Side-chain edits in a minibinder for a phage head-tail adaptor

The target is a phage head-tail adaptor from Nocardiaceae: MLPASLARYLGESGRDDYGNDVEAWAPWSPIRVFGWEPAKSTEPVLVGHERIVIAVKLYARKEDRIGEHDRLILEGRVYDVVGEPEDPNNNPWFQPGLVTVNLRRVEG

The starting binder is a helical miniprotein of 66 residues: SREEREQRAFDILLRIAIRVFRETGDVDEAERQARRYSQRNGYPLLVFVQAFIQFLGILEEIRRQQ

In silico complex, binder last:
């Protein structure tokens, strides 16, 4: 498995001086993943009312419970988790514990 | 067809992982060698990941029988 870093989304933890919601993430922690590759399509994914372009597909363990709005570092680049991780196996009799995680690049 | 090629790739990668594990007793080495072979032959990454997870499932089943 390959090294990565995960920051779990903690949600909105307060407001700034202007009344805007402030989001928070847990400190980076190491995880290991099966791999990642560039997304084959540049068509946006619809998440709620937003259109989001997926840069990377990540293959990870279901048990790591990577969730929506979590952040990942892959090879020194920061990504946001877009939507819910997907189970690529639709076999009800065998659950391999694999999820596909859609990632977008965080604008620097 | 693409499906037939992917099934063949899956079978090859699974056999490599099993063989390397028999020779070394090392799951990480089995992963490394199967991944390297998949990359050299241009197999889809998802096919490698599925084969490796199947290999882990086989090892877990063997462990439960002991």
């Amino acid at each position: 498995m390959l090294p990565a870093s995960l920051a779990r989304y903690l949600g909105e933890s307060g407001r700034d001086d202007y009344g805007n919601d402030v989001e928070a993430w847990a400190p980076w922690s190491p995880i290991r993943v099966f791999g990642w590759e560039p997304a084959k399509s540049t068509e946006p994914v619809l998440v709620g009312h937003e259109r989001i372009v997926i840069a990377v597909k990540l293959y990870a363990r279901k048990e790591d419970r990577i969730g929506e709005h979590d952040r990942l570092i892959l090879e020194g680049r920061v990504y946001d988790v877009v939507g819910e991780p997907e189970d690529p196996n639709n076999n009800p009799w065998f659950q391999p514990g694999l999820v596909t995680v859609n990632l977008r690049r965080v604008e620097g | 067809s693409r499906e037939e090629r992917e099934q063949r790739a899956f079978d090859i990668l699974l056999r490599i992982a099993i063989r390397v594990f028999r020779e070394t007793g090392d799951v990480d080495e089995a992963e490394r060698q199967a991944r390297r072979y998949s990359q050299r032959n241009g197999y889809p990454l998802l096919v490698f990941v599925q084969a490796f997870i199947q290999f882990l499932g086989i090892l877990e089943e063997i462990r439960r029988q002991q």

The site is a largely hydrophobic surface formed by target strand residues L2, F34, W36, E37, Y59 and L98, with M1 and P96 in loops. The binder meets it with E31 and R35 from helix 2 and with L45, L46, V49, F52 and I53 from helix 3. All structures and binding effects here are computed predictions, not laboratory measurements.

Each step edits the current lead, initially the starting design. Residues belong to the binder unless marked as the target's.

Step 1 is R35→K/L45→I. R35 rests against target L2 and hydrogen-bonds to the backbone of target F34, while L45 touches target W36, E37 and Y59. The pair is predicted to be very damaging, and no reliable binding pose emerges. Charge and hydrophobicity are preserved, so side-chain shape probably matters at one or both positions.

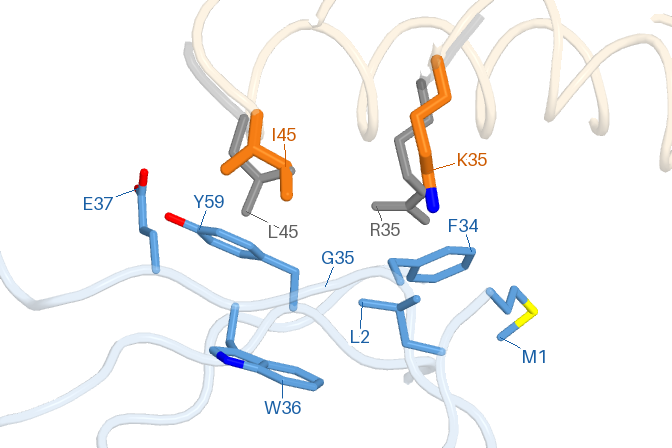
R35→K/L45→I near target L2, F34, W36 and Y59, with old side chains gray, new ones orange and target residues blue. Only one of the repeated predictions is pictured each time, with dashes for its possible hydrogen bonds; the description keeps to bonds found in a majority of the models.

Step 2, E31→D, shortens an acid that hydrogen-bonds to the backbone of target M1. The variant is predicted to bind more tightly and becomes the current lead. D31 keeps that bond, D28 gains a salt bridge to target R32, and F52 loses contact with target F34. The shorter side chain may let helix 2 settle where the opposite charges can pair.

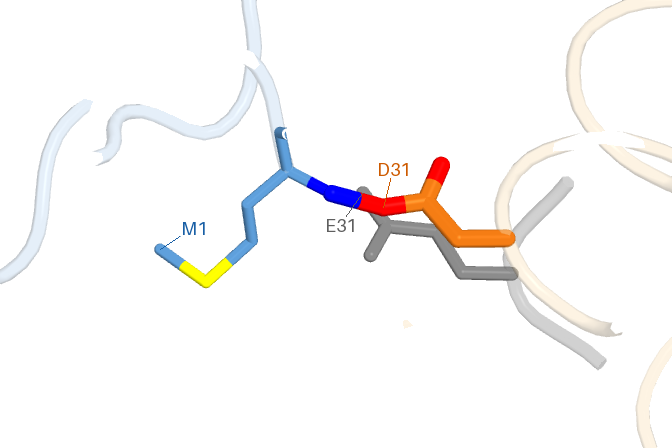
E31→D beside target M1.

Step 3, R35→K/L45→V, revisits the arginine at target L2 and F34 and the leucine at target W36, E37 and Y59. Predicted binding is far weaker, with no dependable pose. Lysine lacks arginine's branched hydrogen-bonding group and valine has less reach than leucine; either could be responsible.

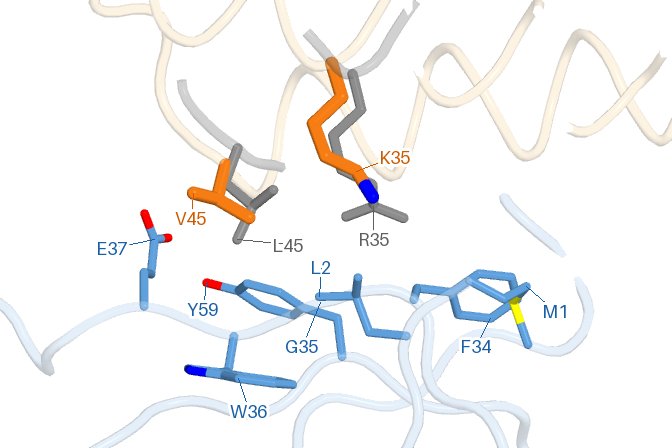
R35→K/L45→V near target L2, F34, W36 and Y59.

Step 4 is D31→F/R35→V/V49→W. D31 and R35 bond to the target backbone, and V49 sits among target F34, Y59 and L98. Together the edits are predicted to be severely damaging, leaving the binder's placement uncertain. Neither phenylalanine nor valine can supply those side-chain hydrogen bonds, and tryptophan may be too bulky.

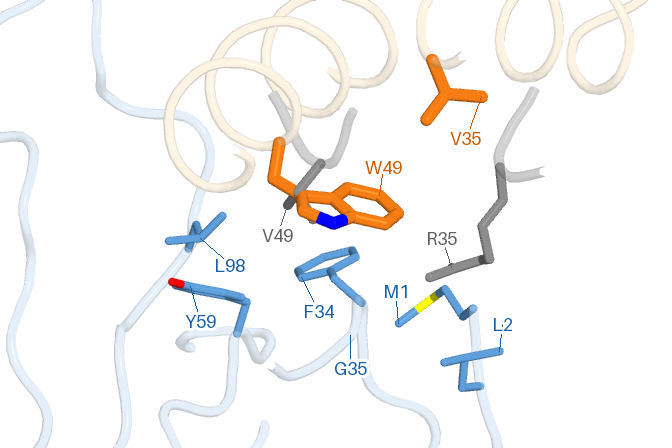
R35→V and V49→W near target L2, F34, Y59 and L98.

In step 5, L46→K replaces a leucine lying against target Y59. This design is predicted to bind much more weakly. K46 still reaches the tyrosine, so the contacts alone do not explain the loss, though partly burying a charge is a plausible cost.

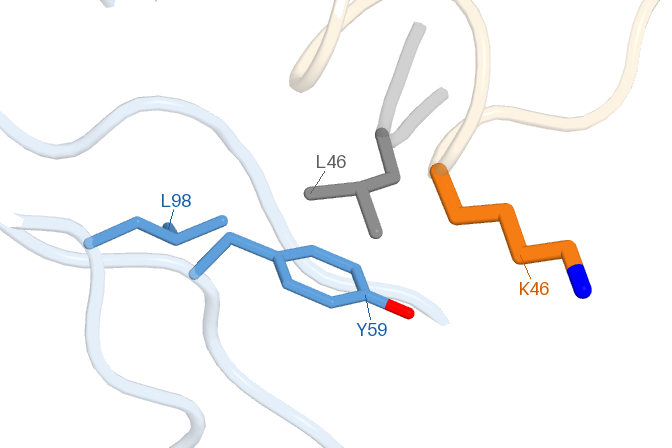
L46→K beside target Y59 and L98.

Step 6, E3→R/D11→N, changes helix 1 residues that have no lasting contact with the target. The edits are predicted to be tolerated, with about the same binding, and are not kept. Both positions stay off the interface. Elsewhere F10 and Q50 meet target W93 and I53 meets target Q95, without evident benefit.

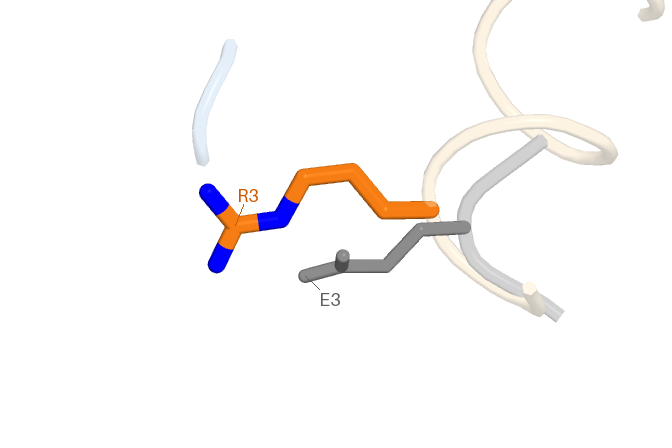
E3→R, with no target residue near enough to draw.

Step 7 makes the single edit R35→L at the contact with target L2 and F34. A large loss of binding is predicted, and the complex has no well-defined arrangement. Leucine offers a nonpolar surface but no side-chain hydrogen bond, which suggests that arginine's reach and polar tip matter.

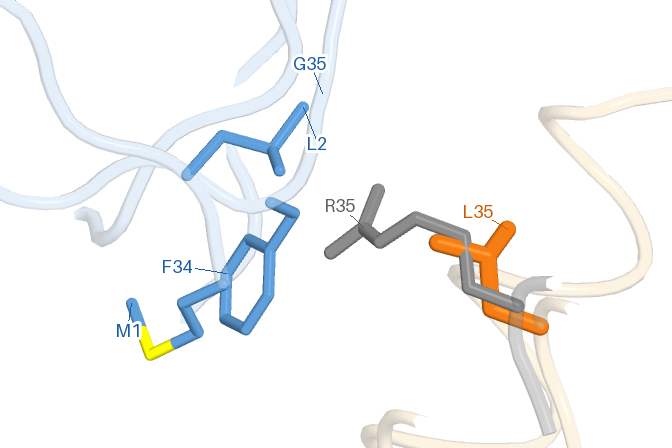
R35→L near target M1, L2, F34 and G35.

Step 8, V49→R, alters the valine nestled among target F34, Y59 and L98. It is predicted to be highly damaging, and the binder cannot be placed reliably. A long, charged side chain probably suits neither the size nor the chemistry of this patch.

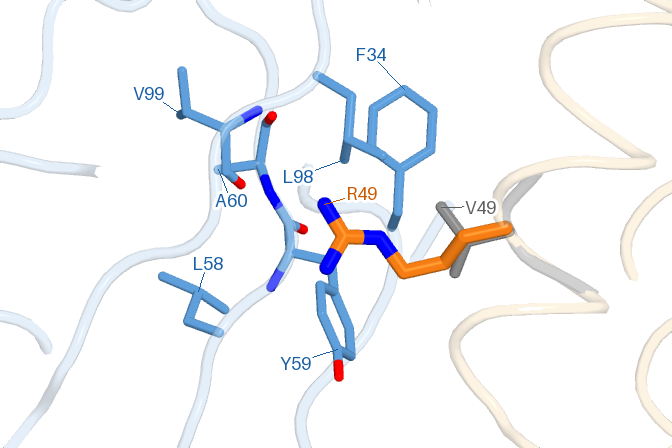
V49→R overlaid on the earlier pose, near target F34, Y59 and L98.

Step 9, D28→E/V49→D, changes the salt-bridge partner of target R32 along with the same valine. The variant is predicted to bind far more weakly and has no convincing pose. An acid against target F34, Y59 and L98 is the likelier culprit, although the edits are not separated.

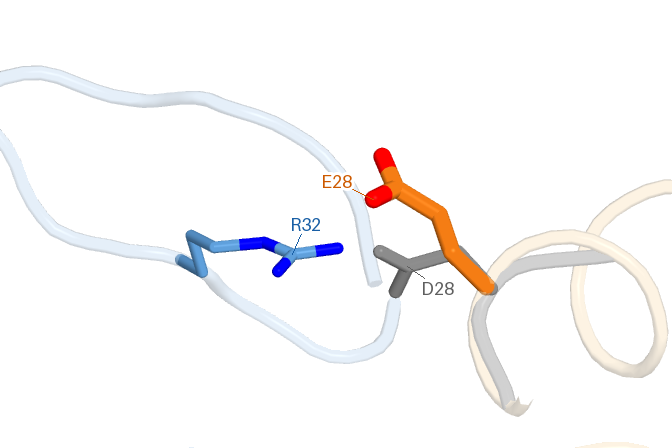
D28→E overlaid on the earlier pose, beside target R32.

Step 10 combines D28→E/R35→W/V49→Y, affecting the salt bridge to target R32, the bond to target F34 and the hydrophobic patch. The prediction is again much weaker binding, with the pose unresolved. Losing R35 could suffice, given step 7, and the two large rings may add crowding.

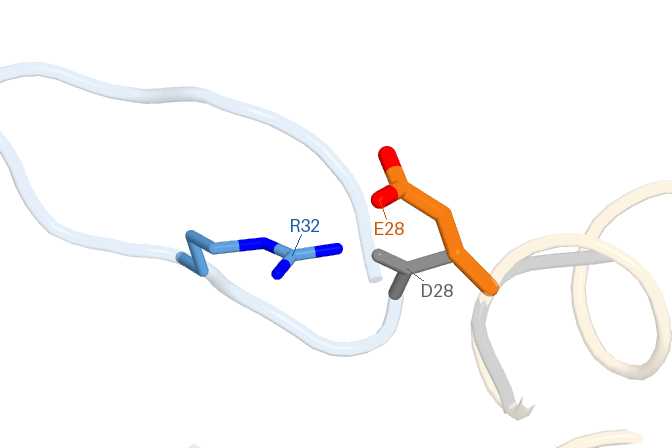
D28→E and target R32, with this variant superimposed on the earlier pose.

Step 11 is V49→I/Q50→Y. V49 touches target F34, Y59 and L98, whereas Q50 has no consistent partner. The pair is predicted to be advantageous and joins D31 in the current lead. I49 retains the valine's contacts, and Y50 leans on target L98. Both may cover the nonpolar surface more fully, but neither can be credited alone.

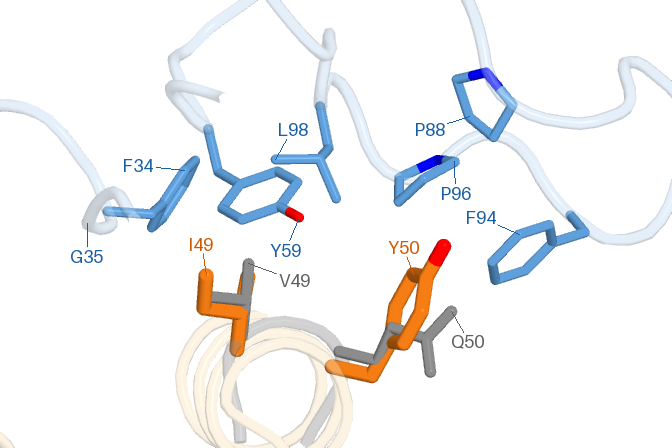
V49→I/Q50→Y near target F34, Y59, P96 and L98.

Step 12, R35→Q/L46→R, replaces the arginine at target L2 and F34 and the leucine at target Y59. This is predicted to be very damaging, and no trustworthy pose results. Glutamine can donate hydrogen bonds but may fall short of the target backbone, while position 46 again receives a charge.

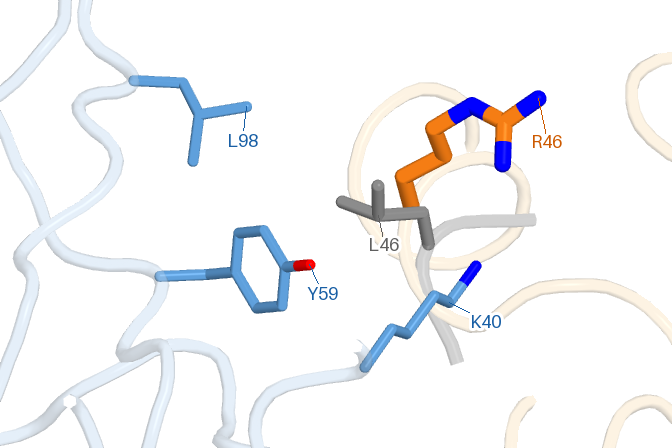
L46→R near target K40, Y59 and L98.

Step 13 makes A17→L/R40→E/Y43→F, in helix 1, helix 2 and a loop respectively. None of the old residues steadily touches the target. The design is predicted to bind more tightly, so all three edits pass into the current lead. The new residues also stay off the target, but F52 now meets target M1 and F34. A shift in the binder's own packing is possible, though direct contacts do not explain the gain.

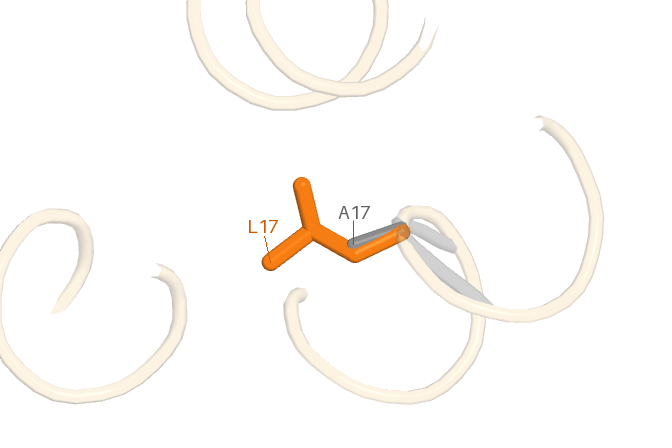
A17→L, with no target residue within drawing range.

Step 14 tries D11→N alone, away from the interface in helix 1. Predicted binding is essentially unchanged, and the current lead stands. N11 finds no target partner, and a contact between I53 and target P96 reappears to little effect.

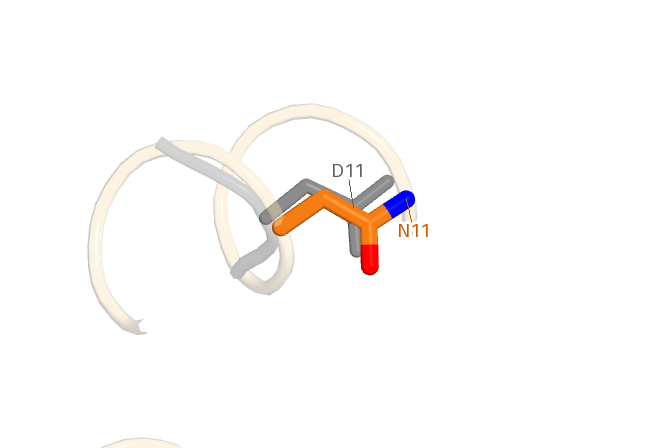
D11→N, with no target residue close enough to show.

Step 15 is D28→H/L46→M/F52→W. D28 pairs with target R32, L46 touches target Y59, and F52 touches target M1 and F34. The combination is predicted to bind much more weakly. H28 loses the salt bridge, M46 stays on target Y59, and W52 keeps only target F34. The lost charge pair may contribute, as may the altered packing.

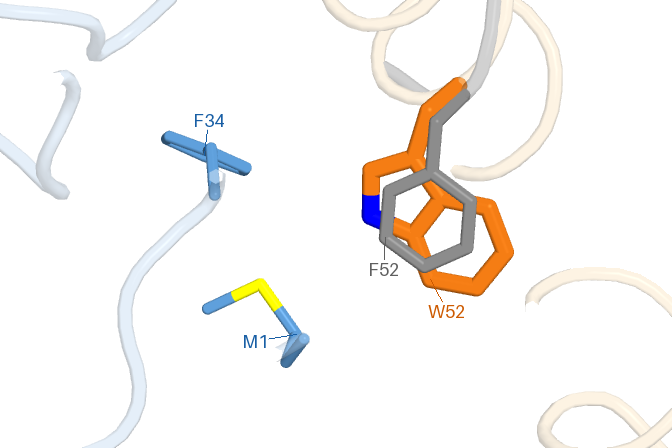
F52→W beside target M1 and F34.

Step 16, Q39→R, changes a helix 2 residue with no stable target contact. The edit is predicted to be tolerated, without a gain, and is not carried forward. R39 does not engage the target either, which probably explains the indifference.

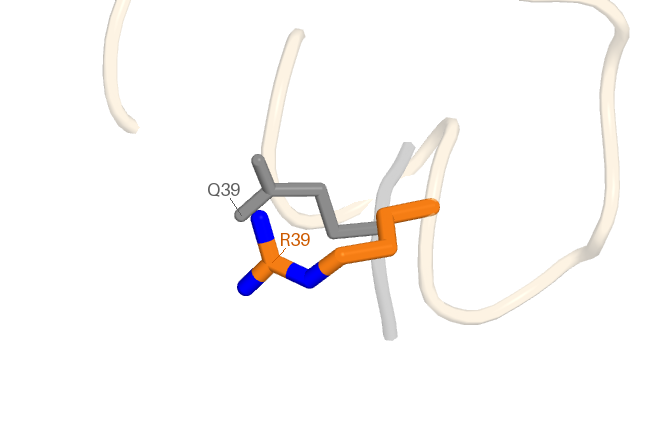
Q39→R, with no target residue near enough to appear.

Step 17, L46→R/L59→Y, replaces the leucine on target Y59 and a helix 3 leucine outside the interface. Binding is predicted to weaken greatly. The new tyrosine makes no steady target contact, while R46 lies close to target K40. Repulsion between these positive charges is a likely cause, consistent with the lysine result in step 5.

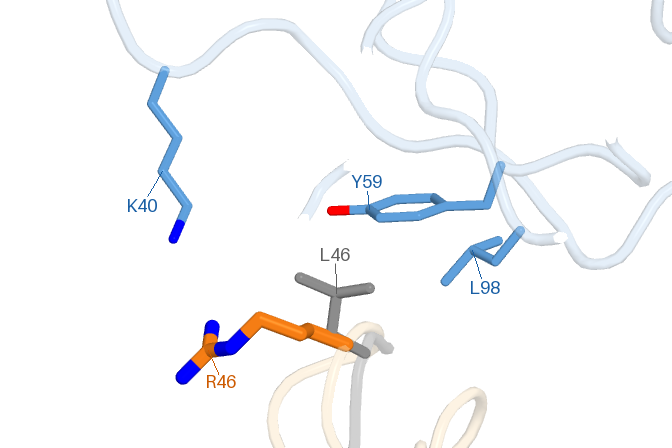
L46→R alongside target K40, Y59 and L98.

Step 18, R35→E/L46→F, changes the residues contacting target L2 and F34 and target Y59, respectively. It is predicted to be severely damaging, with no clear bound arrangement. Glutamate cannot replace arginine as a hydrogen-bond donor, which may account for the loss; the effect of F46 alone is unknown.

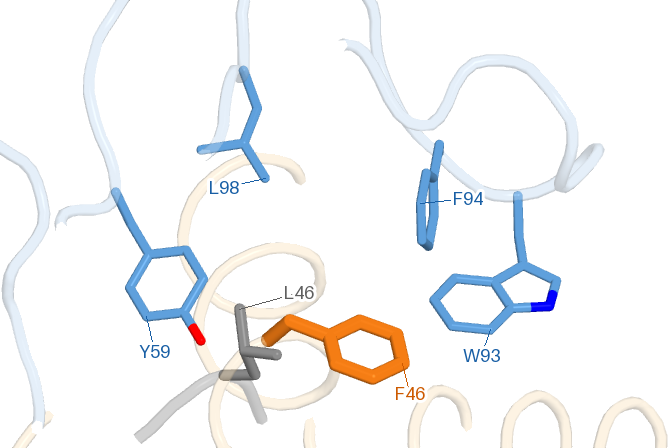
L46→F near target Y59, W93, F94 and L98.

The best design is the lead from step 13, carrying A17→L/E31→D/R40→E/Y43→F/V49→I/Q50→Y. It is predicted to bind far more tightly than the starting design, with a confidently modelled interface.

Its sequence is: SREEREQRAFDILLRILIRVFRETGDVDEADRQARRYSQENGFPLLVFIYAFIQFLGILEEIRRQQ

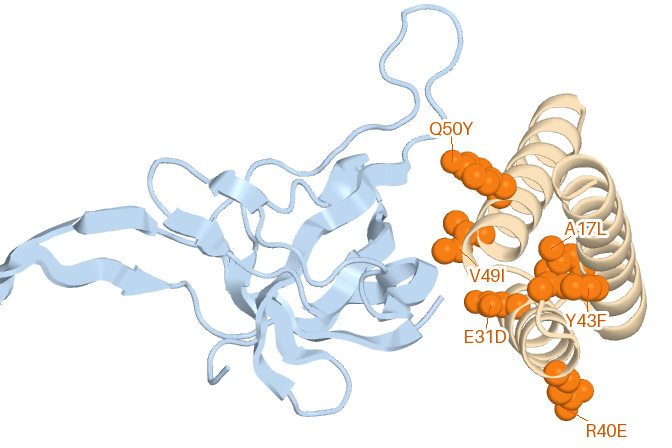
The final complex, with the target pale blue, the binder pale orange and side chains that differ from the start as orange spheres.

Against this target, the predictions favor a hydrophobic helix 3 face covering target F34, W36, Y59 and L98. That face has leucines at 45 and 46, a medium-sized aliphatic residue at 49 (isoleucine, together with Y50, fares best), F52 and I53. Beside it, they favor polar anchors on helix 2: D28 opposite target R32, the short acid D31 at the backbone of target M1, and R35 at the backbone of target F34. Every variant lacking R35 is predicted to bind far more weakly, although only leucine is tried there alone.

The predictions argue against positive charge at 46, near target K40, and against charge at 49. Large aromatics at 49, β-branched residues at 45 and replacements for D28 or F52 also look unfavorable, but appear only in combined edits. Positions outside the interface look more forgiving, and L17, E40 and F43 are favored as a set.